Designing a nanobody against a bacterial cytotoxin

The target is a bacterial cytotoxin, or possibly one domain of it: MNFLETPRFKRAYKSLPEEAKERVKTSLRMLAVNPKHPSLHVKKIKGARDIWEARAGLDYRVTFQIVRDYFILRNVGHHDPTLRNP

The starting nanobody, numbered sequentially rather than by an antibody scheme: EVQLLESGGGLVQPGGSLRLSCAASGFTFSSNAMSWVRQAPGKGPEWVSGINSGGSNTYYADSVKGRFTISRDNSKNTLYLQMNSLRAEDTAVYYCAKGIFLDDEFLLLYRGQGTLVTVSS

This is the structural model for those sequences.
């Protein structure tokens, strides 16, 4: 699978602490190779417009859409703020 | 499946030039940022150069600025690295890499098998 990052995702990633950036990078590598990996806990966000979430460590989430062979990276950050604005 | 096949490596004298090519398949090449990464004997990998999906933005490590030129031909699904004014310290295996740029850092997601460049008298 391939990624396309949005300007919003880039800004959110840039603001993360270094430890969080490392966890996000690890999760993106895993997501690219095996989106079904159990540690990612990939699932569709209820009530969202075909938006999905993946886990990046205990407290962080990445949100994305799936279009053909692309994951469009939308947002990243702490669980609650990220899922409020996915 | 993603496939990246590097070519154009070889033995060259200091001051010489080489052009590396990378044939890409198994993904939409024109929608992906690409990079060259090299690994010298006994050292860790070093990011060399990168290019955005459209080819309008190019990036270089300080060690190669002014000597190397990255380019792409999206109609041929091919990435290039023109290497001029080669030095002994450029000796390495050069990898074509598919990934993304995050906060000016290249996140390597896939790479090829590499092509060896040896710069020696």

All structures and binding changes described here are computed predictions for each variant, not measurements.

N32->V — predicted call: no difference. The starting design has no reliable placement on the target, and the new valine in CDR1 finds no lasting partner there. The starting sequence remains the best design so far.

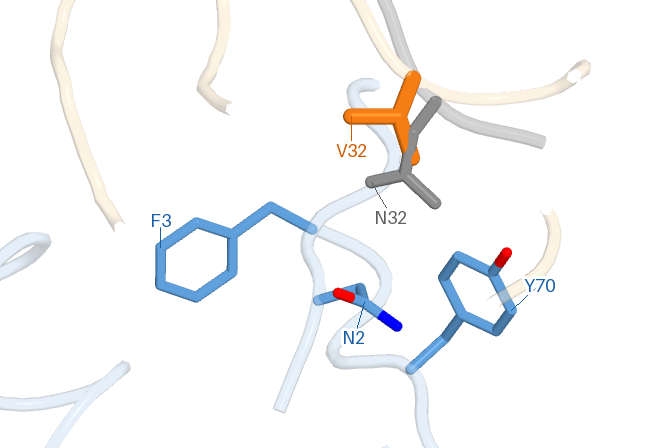
N32->V near target N2, F3 and Y70, with the old side chain gray, the new one orange and target residues blue. Only one of the repeated predictions is pictured each time, with dashes for its possible hydrogen bonds; the text goes by what most predictions agree on, which may be fewer bonds.

T28->F/L107->R is likely a setback. This candidate adds an aromatic ring to CDR1 and a positive charge to CDR3. Neither it nor its parent docks convincingly, so contacts cannot explain the decline.

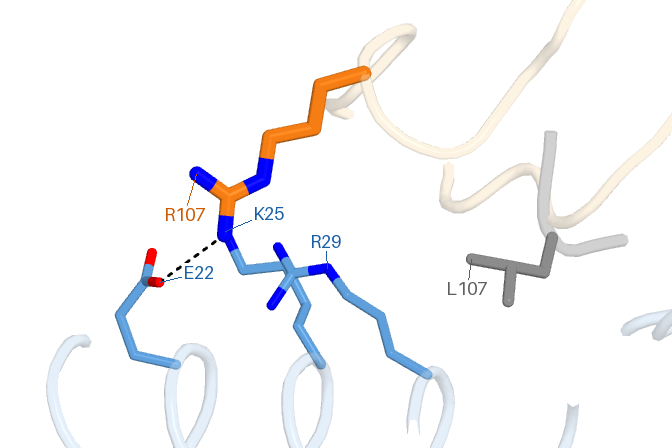
L107->R near target E22, K25 and R29, with the old binder laid onto the new pose.

For variant L108->I, predicted affinity is higher than for the best design so far. The nanobody now takes a defined position, with the backbone of I108 in CDR3 hydrogen-bonding to target R29. Isoleucine branches closer to the backbone than leucine, so it may help by shaping the loop. The substitution is carried forward.

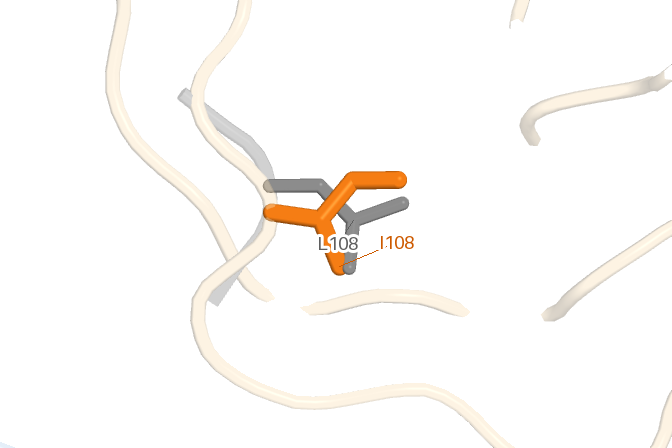
L108->I, with no target residue close enough to be drawn.

The sequence containing L102->S/L107->Q is predicted to bind much more loosely. In CDR3, L102 rests against target E5 and Y13, while L107 lies along the target's helical K25, L28 and R29. With both made polar, the defined position is lost. Reduced hydrophobic packing is a plausible cause, though the two effects cannot be separated.

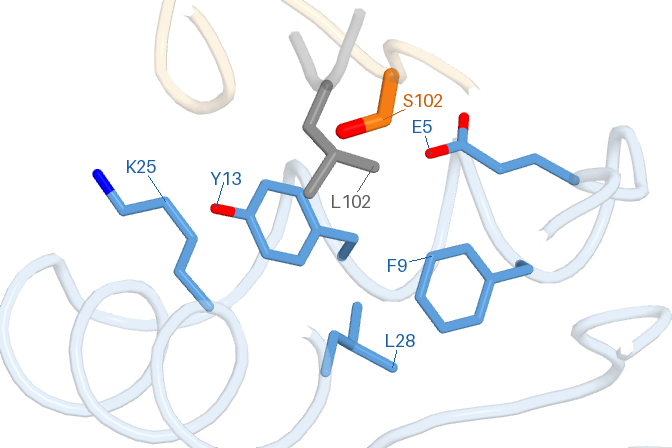
L102->S among target E5, F9, Y13, K25 and L28.

L102->F — predicted call: worse. Phenylalanine keeps the position hydrophobic, yet the candidate cannot be placed reliably. The space that leucine fills beside target E5 and Y13 may not accept a larger, flat ring.

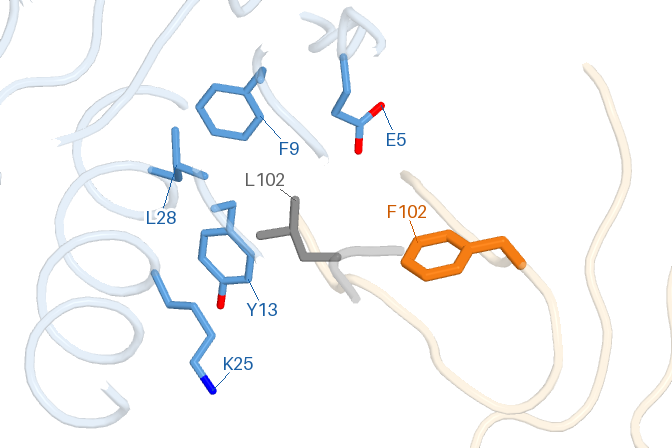
L102->F laid onto the earlier design's pose, with target E5, F9, Y13, K25 and L28.

S31->V is likely a wash. The CDR1 serine only grazes target N2, D69 and Y70, and valine just brushes Y70, so little seems to be gained or lost. The best design so far still carries only L108->I.

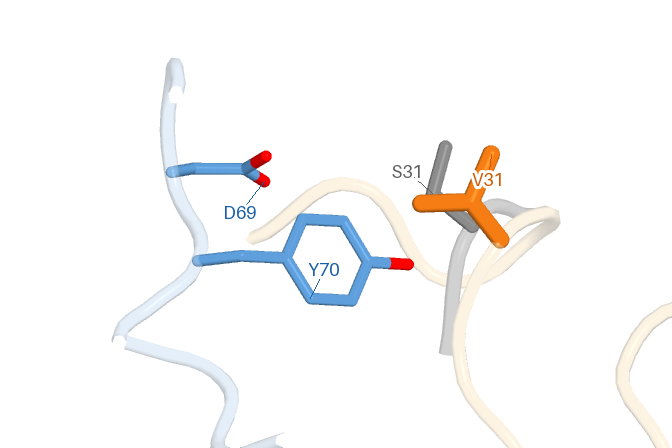
S31->V beside target D69 and Y70.

For variant I100->F/F106->D, predicted affinity is far lower. In CDR3, I100 sits against target F3 and E5, whereas F106 has no persistent partner. No dependable arrangement survives the pair. Extra bulk at 100 or a new charge at 106 could be responsible.

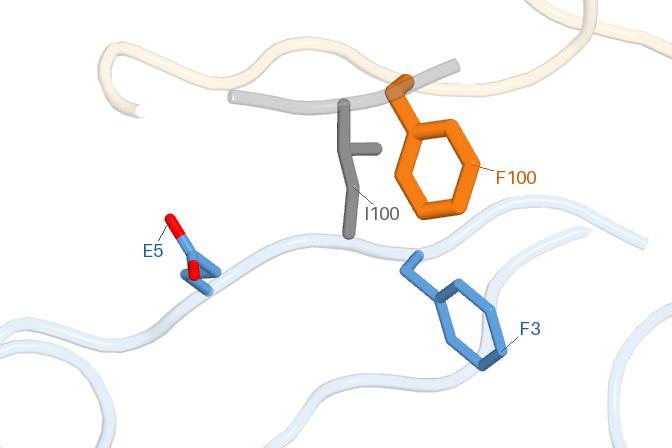
I100->F beside target F3 and E5.

The sequence containing F101->K/D103->F is expected to bind more loosely. In the parent's CDR3, F101 only skims target E5, but D103 leans on target Y13 and K14 and forms a salt bridge with K21. Phenylalanine cannot replace that charge pairing, which may be why docking becomes uncertain, although the new lysine could also contribute.

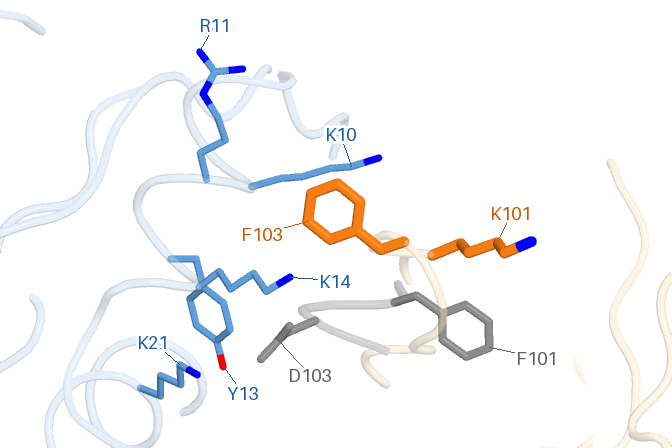
F101->K/D103->F laid onto the earlier design's pose, with target K10, R11, Y13, K14 and K21.

I108->Y/L109->A — predicted call: far worse. I108 supplies the backbone bond to target R29, and its CDR3 neighbor L109 nestles against target F3, R29 and A32. The candidate has no clear placement. Alanine is probably too short to cover that patch, and tyrosine may also disturb the loop.

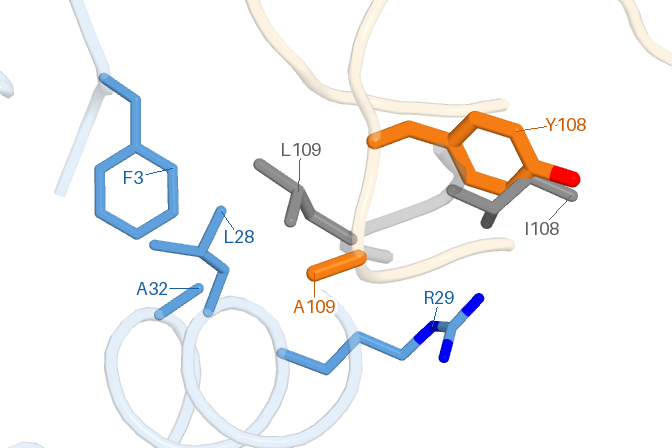
I108->Y/L109->A laid onto the earlier design's pose, with target F3, L28, R29 and A32.

S31->V/N32->V is likely an improvement. Glancing CDR1 contacts give way to close packing, V31 against target Y70 and V32 against target N2. Binder F27 also meets target N2, and binder T28 gains backbone and side-chain hydrogen bonds to target D69, while binder Y110 loses its bond to the backbone of target A32.

S31->V alone makes no difference on this same parent, so the gain appears to need V32. Whether it also needs V31 is unclear, because the lone N32->V candidate lacks I108. Both valines join I108 in the best design so far.

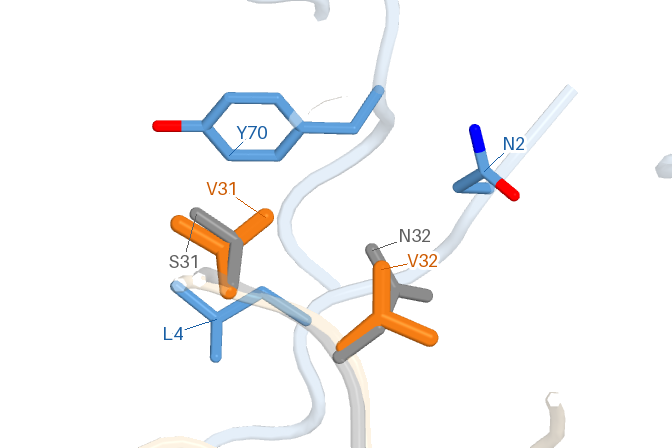
S31->V/N32->V near target N2, L4 and Y70, with the old binder laid onto the new pose.

For variant I100->F, modelled affinity is lower. The ring keeps isoleucine's contacts with target F3 and E5 and also reaches L73. However, binder F27 leaves target N2, and binder T28 loses its backbone bond to target D69. The added bulk seems to gain a local contact at the expense of CDR1's fit.

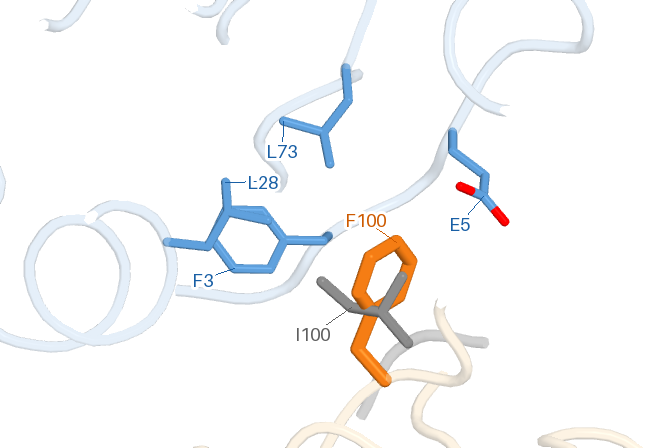
I100->F among target F3, E5, L28 and L73.

The sequence containing K98->T/I100->N is predicted to bind far more loosely. In the parent's CDR3, K98 hydrogen-bonds to target N2 and I100 covers target F3 and E5, but the candidate fails to settle. Threonine may be too short for the bond, and asparagine too polar for the packing.

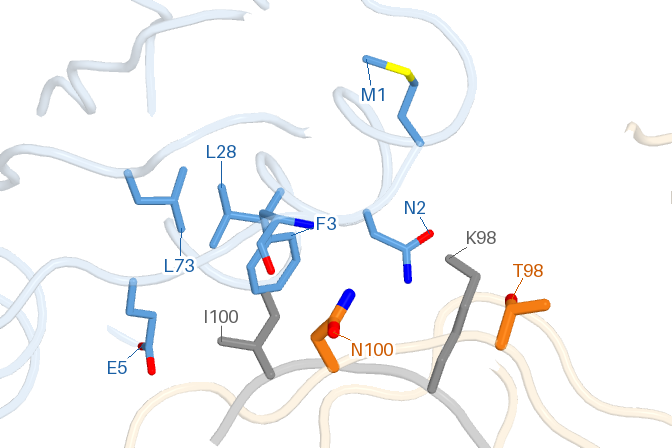
K98->T/I100->N with target M1, N2, F3, E5, L28 and L73.

F101->V/E105->Q — predicted call: far worse. The backbone of F101 bonds to target E5, while E105, also in CDR3, lies against target K25 and forms a salt bridge with it. Glutamine removes the charge and valine may alter the backbone's shape. Either could explain why the placement becomes unreliable.

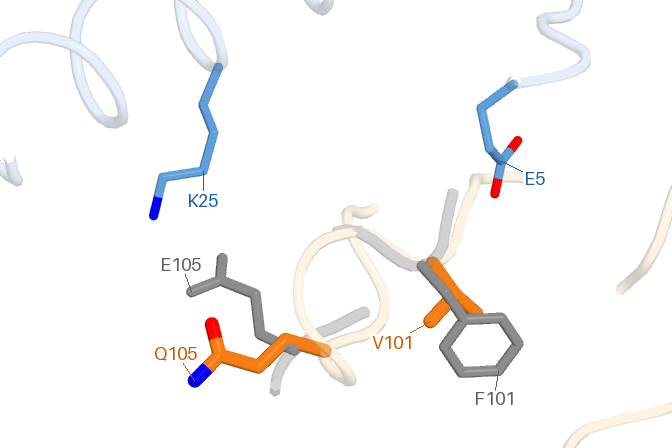
F101->V/E105->Q with target E5 and K25.

L102->V is likely a large setback. In the best design so far, leucine fits against the helical target residues F9 and Y13. Valine, one carbon shorter, leaves no convincing complex, perhaps because it cannot reach those rings. Since phenylalanine also fares worse, shape appears to matter here beyond hydrophobicity.

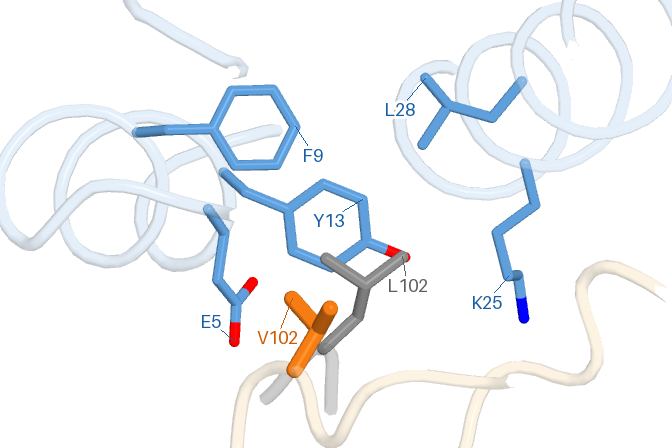
L102->V among target E5, F9, Y13, K25 and L28.

For variant I100->V/F101->V, expected affinity is much lower. The pair trims the side chain facing target F3 and E5 and changes the residue whose backbone bonds to E5, and docking becomes doubtful. F101->V now features in two large losses, but never alone, so its share is unknown.

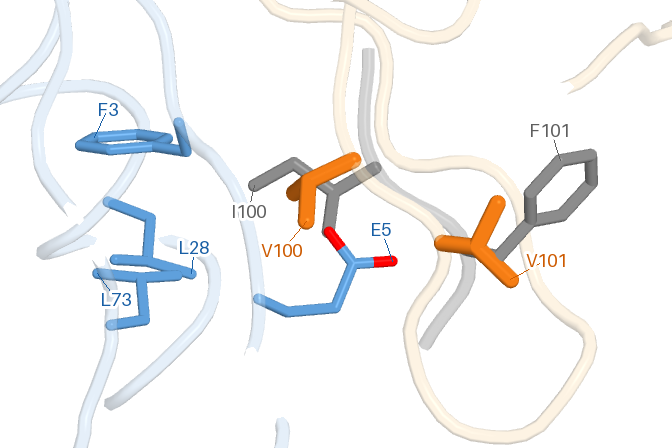
I100->V/F101->V with target F3, E5, L28 and L73.

The sequence containing V31->F/L102->I is modelled as binding much more loosely. The parent sets V31 against target Y70 and L102 against target F9 and Y13, whereas this candidate has no trustworthy placement. Even leucine's isomer may fit poorly at 102, though crowding at 31 is also possible.

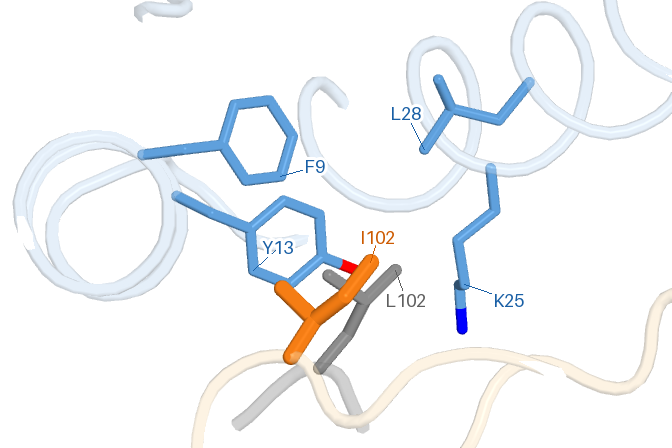
L102->I among target F9, Y13, K25 and L28.

V31->S/F106->D — predicted call: far worse. The valine that meets target Y70 is removed, and the complex is no longer well defined. F106 has no consistent target contact, yet both candidates with aspartate there fall sharply. It may support CDR3 from within, but no candidate isolates that effect.

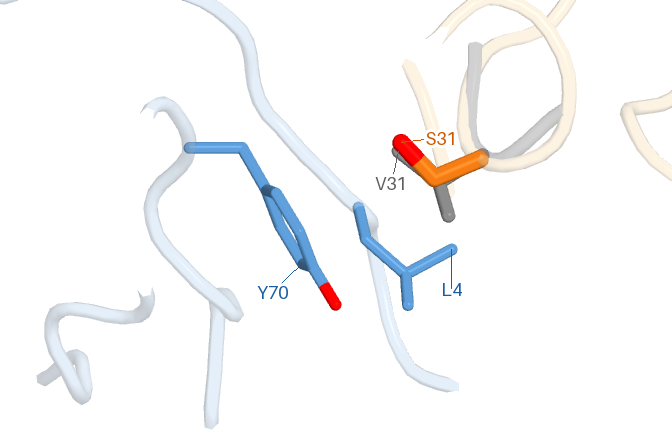
V31->S laid onto the earlier design's pose, with target L4 and Y70.

F27->G/S53->G is likely an improvement. In CDR1, phenylalanine's packing against target N2 gives way to glycine's faint contact with target N2 and D69. Position 53 in CDR2 has no regular partner before or after. These contacts do not explain the gain, although glycine might let the loops settle more comfortably. Both substitutions are kept.

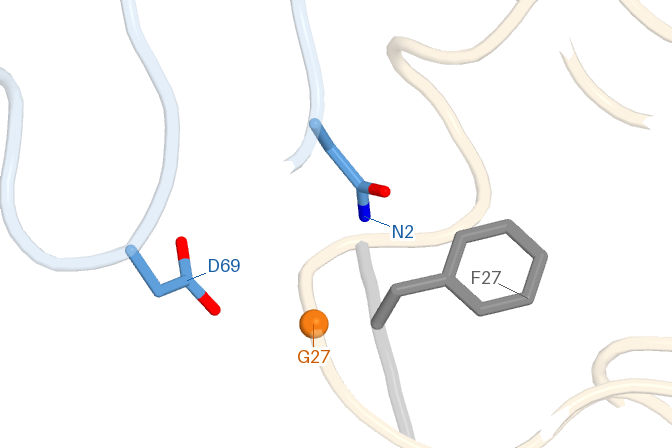
F27->G beside target N2 and D69.

The best design overall carries F27->G/S31->V/N32->V/S53->G/L108->I. Its predicted binding is far better than that of the start, with moderate confidence in the modelled interface.

The final sequence: EVQLLESGGGLVQPGGSLRLSCAASGGTFSVVAMSWVRQAPGKGPEWVSGINGGGSNTYYADSVKGRFTISRDNSKNTLYLQMNSLRAEDTAVYYCAKGIFLDDEFLILYRGQGTLVTVSS

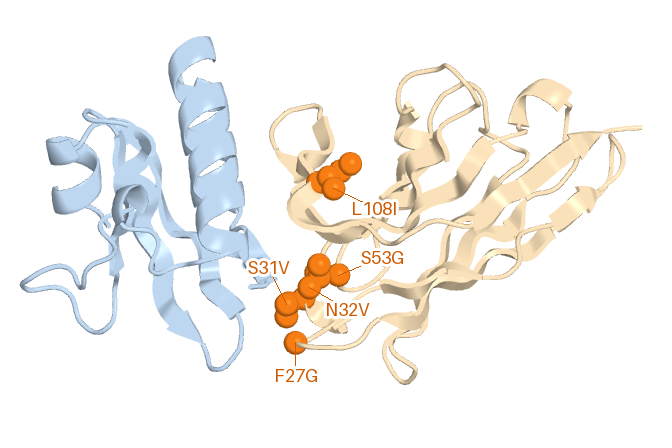
The final complex, with the target pale blue, the binder pale orange and side chains that differ from the start as orange spheres.

The predictions favor a CDR3 with closely fitted aliphatic side chains: I100 on target F3 and E5, L102 on target F9 and Y13, L107 along target K25, L28 and R29, and L109 on target F3, R29 and A32. Around these, the binder's acidic D103 and E105 pair with target K21 and K25, K98 hydrogen-bonds to target N2, and the F101 backbone bonds to target E5. Isoleucine is preferred to leucine at binder position 108, possibly for loop shape.

In CDR1 they favor compact residues: T28 bonding to target D69, V31 against target L4 and Y70, and V32 against target N2. Glycines at binder positions 27 and 53 are favored as a pair. The clearest things to avoid in the binder are phenylalanine at 100 and either phenylalanine or valine at 102. Paired substitutions also argue, less directly, against shrinking the CDR3 packing residues or making them polar, removing the acids at 103 and 105, and placing valine at 101 or aspartate at 106.